Student: The target is the protein component of ribonuclease P from Bacteroidales, and the binder is a nanobody.

Target: MPASNKLSFRKEERLCSRKLIDKLFCGGVSRSMTAFPLRAIYLLIEEGTGGGKVQVLVSVPKKQLKLAVKRNRVKRQVREAYRRNKQILFDKLTPQKQLLIAFIWIDNQLHDSTNVQSKVVNLLNRIAERL

Starting nanobody: QVQLQESGGGLVQAGGSLRLSCAASGGTSSINAMGWFRQAPGKEREFVAASVWSTGSIYYADSVRGRFTISRDNAKNTVYLEMNSLKPEDTAVYYCAAKLREYYGGYGTGEYAFWGQGTQVTVSS

The predicted pose of the binder on its target:
């Protein structure tokens, strides 16, 4: 099976808590950066309260890609790139800290997997520099 | 579209209290969060507090936690900031801001899209 199904993230690595998602997007203290066609929004929590050390959400808006098959393809590309490169972040995190990340697709077209991986790695390195 | 009007600012002595109000009008059904930011002279605008309507979650900046309380009146589309134990460092223009309801893909980077004109709070020693 391709490693692209929704259960390919470990449960504790998935950002699915409504409260944490609200804090990431609405709490006013998150930071963002862009590596087109992706934007990353992230929040470092100094004293984590549970769940995985790094929790990730991948968002592909319907306004960017109307067909679900295209949105699901992008989600698989980003998740695979993250899984293969997430150690970049873990090398920089202290035991007390927890990191929330949302990857947001900001283009109306698909990109090949090599380009997507390049941009995910770019974002991960830049986030790691600020941890 | 959404218009925000702050009120309640003024001059107060250190240790005193003020209550700010922000009334939202126009297109308010799409609001997901309202909050307060402040900007002191020569400093960057900073987050103070936010109330998320979909979950009831409330967030405070560390500098105001325990002293400020945000609350809301959904019937009036109004958010309040009760400011207690005020310090000279709290002197700033306070801005109300609103963030629209969006799905995962519609989340902006904590960006509040609609802003009031600001209300001055001055805390004298």
């Amino acid at each position: 099976m391709p490693a692209s199904n929704k259960l390919s993230f470990r449960k504790e690595e998935r950002l699915c808590s409504r409260k944490l998602i609200d804090k990431l997007f609405c709490g006013g203290v998150s930071r963002s950066m862009t590596a087109f066609p992706l934007r990353a929004i992230y929040l470092l929590i100094e004293e984590g309260t549970g769940g995985g050390k790094v929790q990730v959400l991948v968002s592909v808006p319907k306004k960017q890609l109307k067909l679900a098959v295209k949105r699901n393809r992008v989600k698989r590309q980003v998740r695979e790139a993250y899984r293969r490169n997430k150690q970049i972040l873990f090398d920089k995190l202290t035991p007390q800290k927890q990191l929330l990340i949302a990857f947001i697709w900001i283009d109306n077209q698909l990109h090949d997997s090599t380009n997507v991986q390049s941009k995910v790695v770019n974002l991960l390195n830049r986030i790691a520099e600020r941890l | 579209q959404v218009q925000l009007q702050e009120s309640g600012g003024g001059l107060v002595q250190a240790g005193g209290s003020l209550r700010l109000s922000c009334a939202a009008s126009g297109g308010t059904s799409s609001i997901n969060a309202m909050g307060w930011f402040r900007q002191a002279p020569g400093k960057e605008r900073e987050f103070v507090a936010a109330s998320v309507w979909s979950t009831g979650s409330i967030y405070y900046a560390d500098s105001v936690r325990g002293r400020f309380t945000i609350s809301r009146d959904n019937a009036k589309n109004t958010v309040y900031l009760e400011m207690n134990s005020l310090k000279p460092e709290d002197t700033a223009v306070y801005y109300c801001a609103a963030k629209l309801r969006e799905y995962y893909g519609g989340y902006g980077t904590g960006e509040y899209a609609f802003w009031g004109q600001g209300t001055q709070v001055t805390v004298s020693s």

What does the site look like?

Tutor: A target helix carrying R18, D22, F25 and C26 lies beside strands bearing R39, I41 and S59, with loops nearby. Numbering runs sequentially along each chain. All structures and binding outcomes here are computed estimates, not measurements. The starting nanobody, our first parent sequence, has no reliable pose.

Student: Should I prioritize A33V/E102R/G105E/Y112N, in CDR1 and CDR3?

Tutor: No, predicted binding falls. The pose stays uncertain, so contacts cannot explain why.

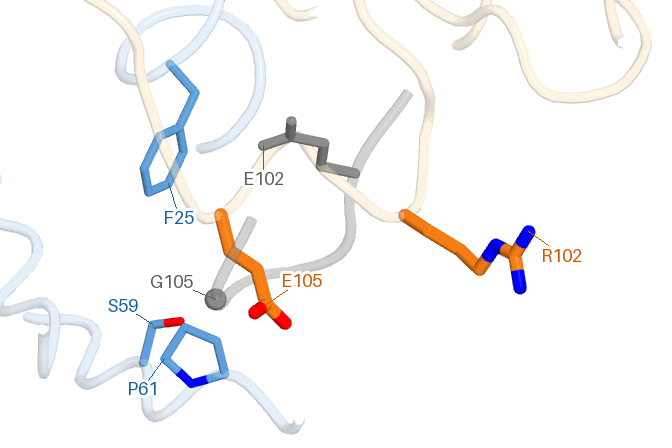
G105E and E102R near target F25, S59 and P61, with old side chains gray, new ones orange and target residues blue. Here and below, any dashes link polar atoms that lie close in one sampled model; the text goes by what most predictions agree on, which may be fewer bonds.

Student: What is your verdict on Y104H in CDR3: help, hindrance or neither?

Tutor: Neither, by prediction. There is still no dependable pose, and the parent sequence stays.

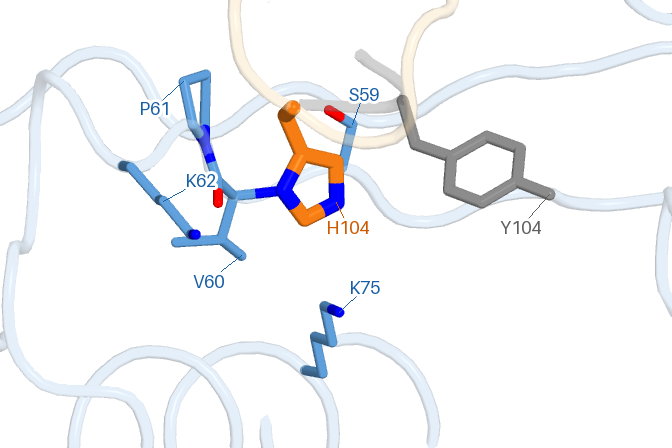
Y104H near target S59, P61 and K62, with the old binder overlaid on the new pose.

Student: Choose a label for N32Y/Y104M/G105Y: beneficial, detrimental or neutral.

Tutor: Beneficial in the model, and this becomes the parent sequence. A pose emerges: binder Y32 hydrogen-bonds to target D22 and rests on C26, while binder Y105 covers target I21, F25, L57 and S59. Binder M104 only grazes the helix. Covering that largely hydrophobic patch probably helps, though the mutations share the credit.

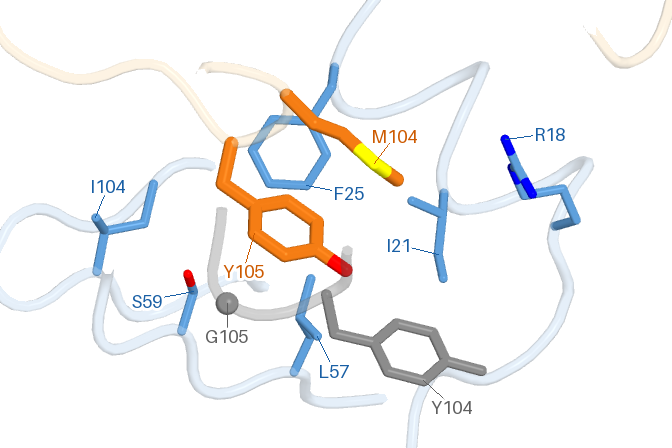
G105Y and Y104M near target I21, F25 and L57, with the old binder overlaid on the new pose.

Student: Binder Y59, in CDR2, lies against target D22, K23 and G27 and hydrogen-bonds to K23's backbone. Briefly: Y59F and binding?

Tutor: It improves predicted binding, so we keep it. The ring loses that bond but adds target C26, and binder S57 gains a hydrogen bond to target D22. Removing the hydroxyl may let CDR2 settle better against the helix.

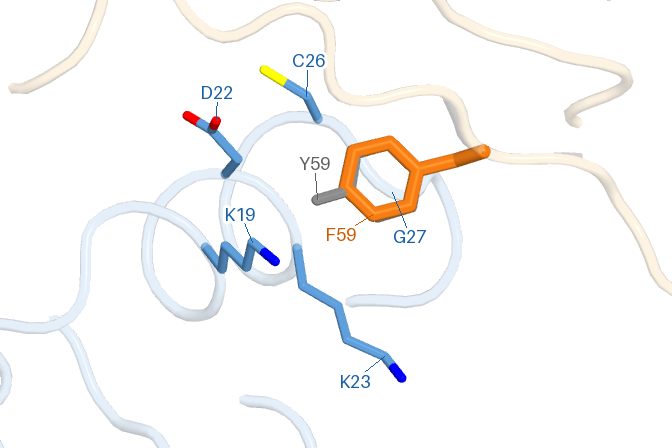
Y59F beside target D22, K23, C26 and G27.

Student: Should I prioritize F59Y/G106R/Y107R? Binder F59 sits on the helix, G106 brushes target P61 and I104, and binder Y107 contacts target I106.

Tutor: No, predicted binding falls sharply, and the pose becomes unreliable. Two added arginines may suit this positively charged target poorly, but the restored hydroxyl could also contribute.

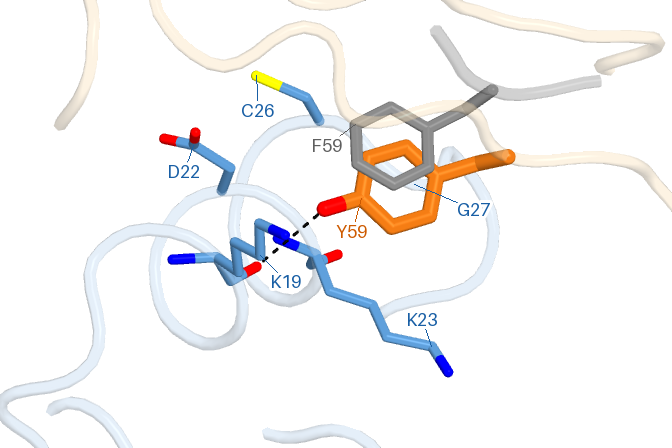
F59Y near target K19, D22 and K23.

Student: Your verdict on F59Y/Y105G/T109I/G110W? Binder Y105 covers the hydrophobic patch, while T109 and G110 skim target I41.

Tutor: A predicted hindrance. Binder W110 reaches target F25, I41, P61 and I104, but binder G105 leaves its patch and S57 loses its bond to target D22. Those losses may outweigh the new packing.

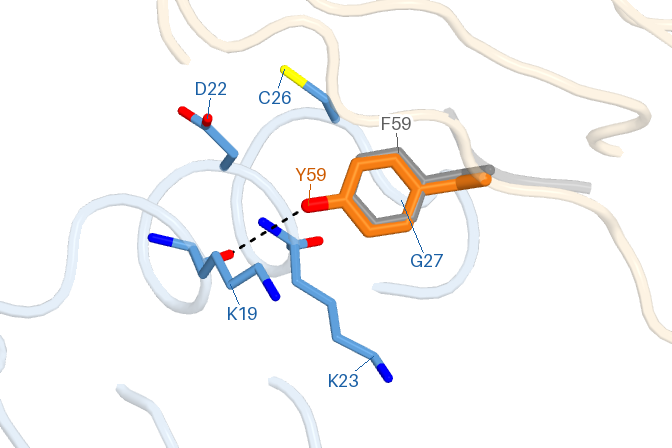
F59Y beside target K19, K23 and C26.

Student: Which label fits Y32D/M104Y/T109G/G110W? Binder Y32 hydrogen-bonds to target R18 and D22, and binder M104 now leans on target F25.

Tutor: Neutral, as modelled, so the parent sequence stands. The pose shifts, with binder D32 near the like-charged target D22 and binder W110 on target F25, I41 and I104. Packing perhaps offsets repulsion.

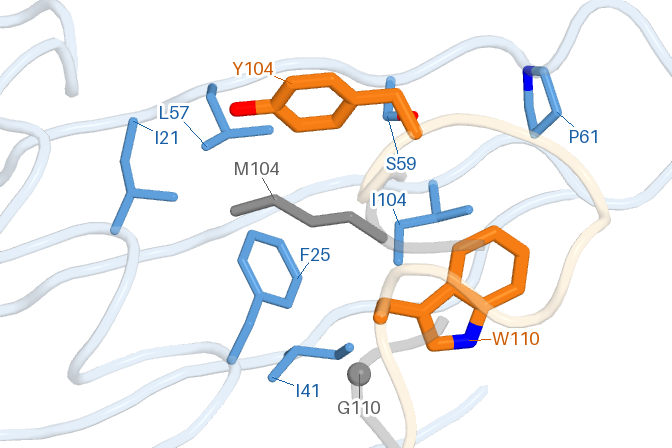
M104Y and G110W near target F25, I41 and P61, with the old binder overlaid on the new pose.

Student: Briefly: Y105I, replacing the ring over target I21, F25, L57 and S59?

Tutor: No clear predicted effect, and it is not kept. Isoleucine contacts target F25, S59 and I104, suggesting that a nonaromatic hydrophobic side chain can serve here too.

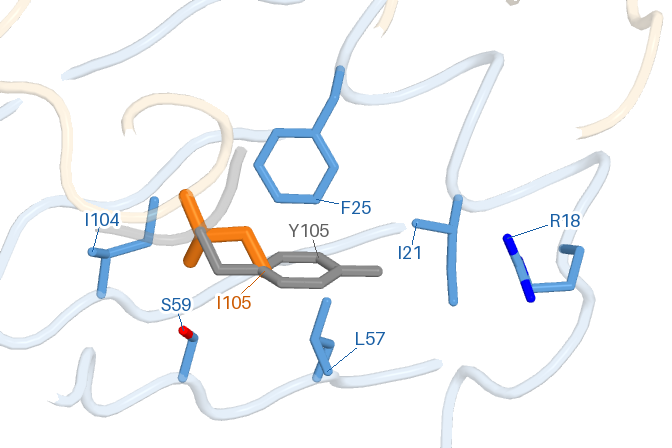
Y105I among target I21, F25, S59 and I104.

Student: Should I prioritize K99L/G106T/T109P/G110W in CDR3? Binder K99 hydrogen-bonds to target F25's backbone; the other three make only glancing contacts.

Tutor: Yes, predicted binding rises greatly, giving a new parent sequence. Binder T106 meets target P61, and binder P109 fits against target F25 and I41. Binder W110 packs against target C26 and hydrogen-bonds to its backbone, while binder L99 makes little contact. Replacing two glycines and adding proline may also stiffen the loop. G110W appeared earlier without a gain, so the combination seems to matter.

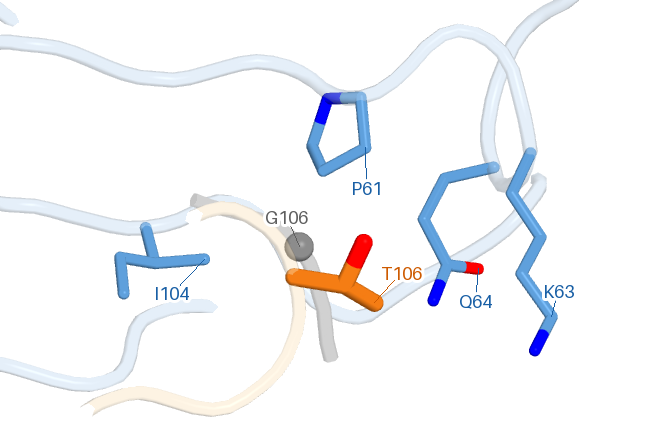
G106T near target P61, K63 and Q64.

Student: Help or hindrance: S54E/F59R/L99F/Y105K? Binder S54 and L99 brush the helix, F59 lies along it, and Y105 contacts target F25.

Tutor: A large hindrance, by prediction. Binder E54 forms a salt bridge with target R18, but binder R59 retains only target G27, and binder K105 leaves target F25. Trading two packed rings for positive charges is the likely cost.

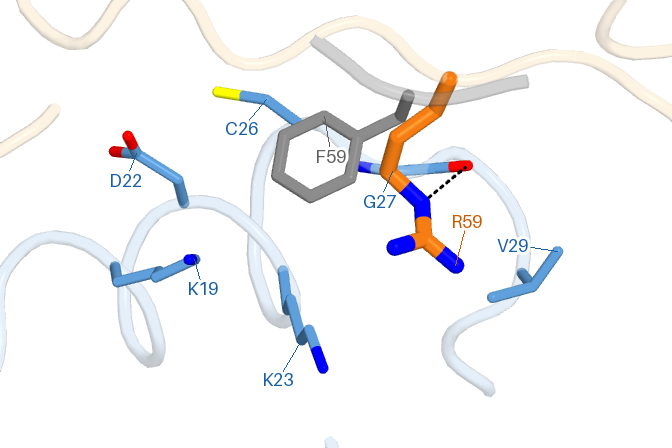
F59R near target D22, C26 and G27.

Student: Your label for F59Y/M104Y/T106D/P109F? Binder M104 contacts target F25 and C26, binder T106 touches target P61, and binder P109 meets target F25 and I41.

Tutor: Strongly detrimental in the model. Binder D106 pairs with target K62, but the pose moves, binder 104 and 109 abandon F25, and binder T55 and S57 release target D22. One salt bridge apparently cannot repay that.

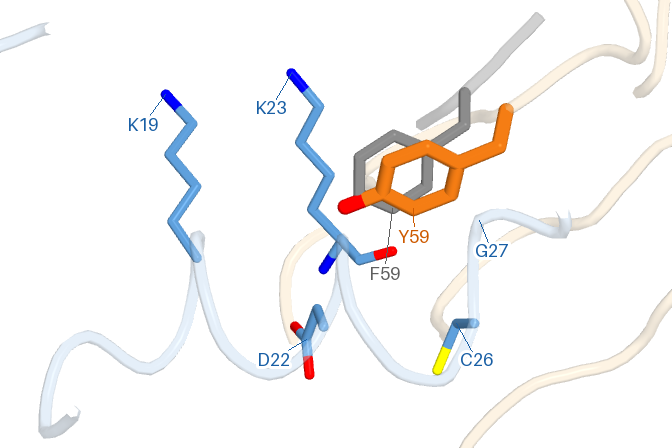
F59Y beside target D22, K23 and G27.

Student: Briefly: R101K, at a CDR3 position with no stable target contact?

Tutor: Essentially no predicted effect, so we leave it. The lysine approaches the like-charged target R18, but the swap preserves charge, which may be why little changes.

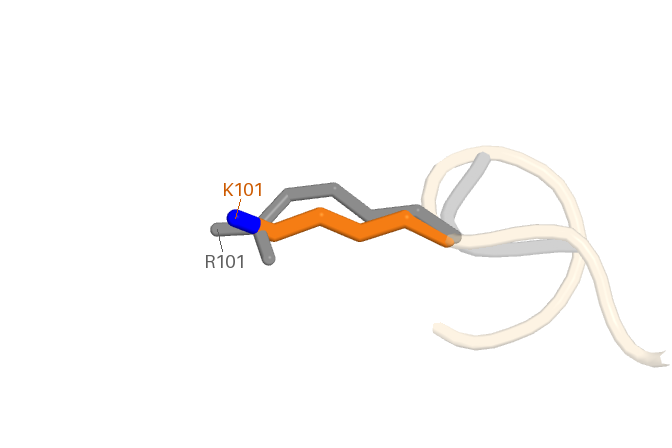
R101K, with no target residue close enough to draw.

Student: Should I prioritize L100G/E102R/Y112N? Of these, only binder E102 reaches the target, grazing K63.

Tutor: No particular reason; predicted binding is about unchanged. None of the replacements makes steady contact, so these positions seem peripheral.

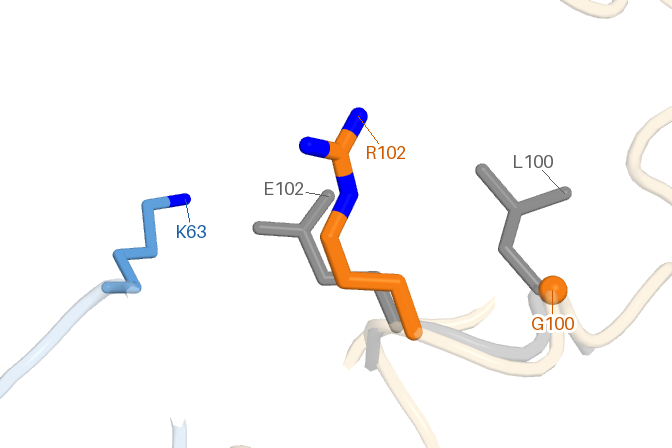
E102R and L100G, with target K63.

Student: Your verdict on L99Y/G108K/P109A? Binder L99 and G108 lightly touch target F25, where binder P109 packs.

Tutor: A hindrance, as computed. Binder K108 reaches target S30 and I41, and binder Y99 and A109 contact target C26. However, binder Y107 loses its backbone bond to target R39. Losing proline's packing and rigidity may contribute.

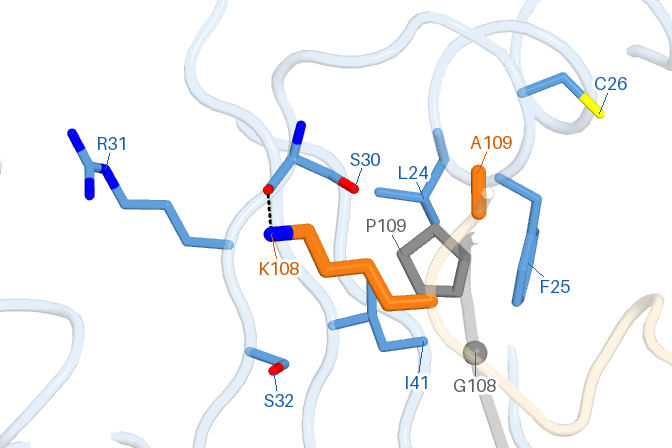
G108K and P109A near target F25, C26, S30 and I41.

Student: Choose a label for F59Y/M104F/T106D, at binder positions resting on the helix and target P61.

Tutor: Detrimental, with a large predicted drop. The pose shifts, binder F104 loses steady contact, and binder T55 and S57 again release target D22. No single mutation can be blamed.

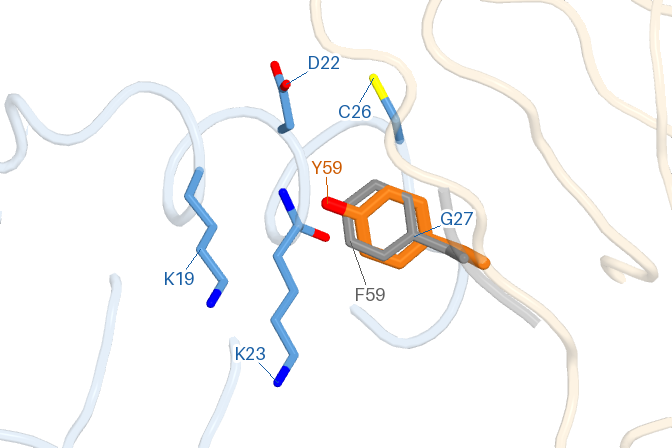
F59Y near target K19, D22 and G27.

Student: Briefly: W110H, where the tryptophan packs on target C26 and bonds to its backbone?

Tutor: It impairs predicted binding. Histidine bonds to target G28's backbone instead, while binder M104 loses target C26 and binder T106 loses target P61. The larger ring probably helps seat CDR3.

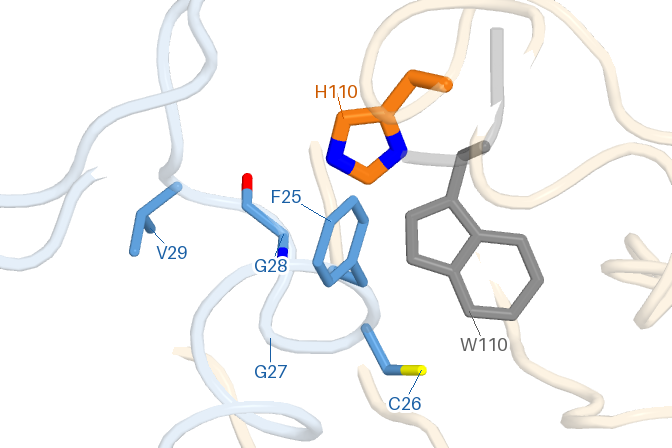
W110H near target C26, G27 and G28.

Student: Should I prioritize M104Y alone, replacing the methionine on target F25 and C26?

Tutor: No, predicted binding falls steeply. Tyrosine keeps both contacts and adds a hydrogen bond to target D22, so the contacts don't explain it. Flexible methionine may fit this parent sequence's loop better, since tyrosine here was tolerated in an earlier combination.

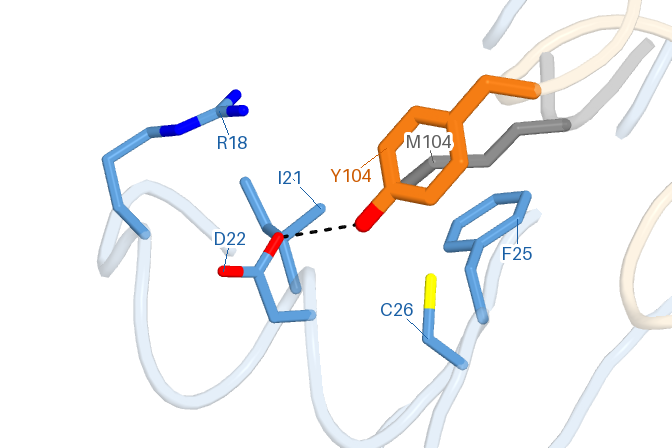
M104Y beside target D22, F25 and C26.

Student: Which design is best overall?

Tutor: The one combining N32Y/Y104M/G105Y, Y59F and K99L/G106T/T109P/G110W. It has a confident modelled interface and far better predicted binding than the start.

Final nanobody: QVQLQESGGGLVQAGGSLRLSCAASGGTSSIYAMGWFRQAPGKEREFVAASVWSTGSIFYADSVRGRFTISRDNAKNTVYLEMNSLKPEDTAVYYCAALLREYMYTYGPWEYAFWGQGTQVTVSS

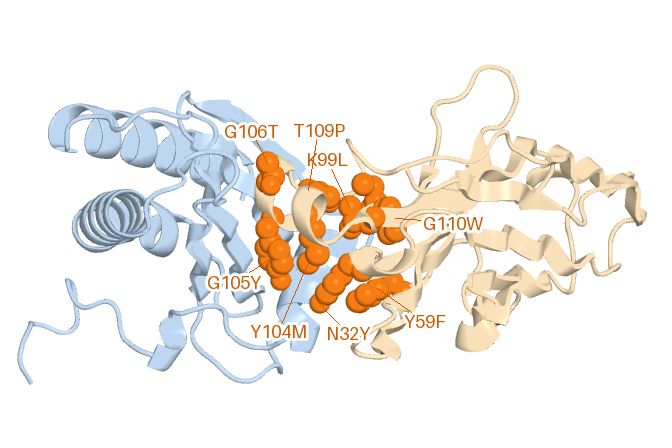
The final complex, with the target pale blue, the binder pale orange and side chains changed from the start as orange spheres.

Student: What does this target want from a binder?

Tutor: The predictions favor hydrogen bonds to target D22 from binder Y32, T55 and S57, alongside hydrophobic cover for target F25, C26 and I41. On the binder, that means phenylalanine at 59, methionine at 104, tryptophan at 110 and a sizeable hydrophobic residue at 105. T106 and P109 belong to the favored combination, though neither was tested alone. Target R39 takes a backbone bond from binder Y107 and a salt bridge from binder E111.

The predictions argue against tyrosine at binder 59, aromatic rings at 104 in this loop, and histidine at 110. They also disfavor combinations that replace packed rings with positive charges, or that gain a salt bridge while loosening the hold on target D22 and F25.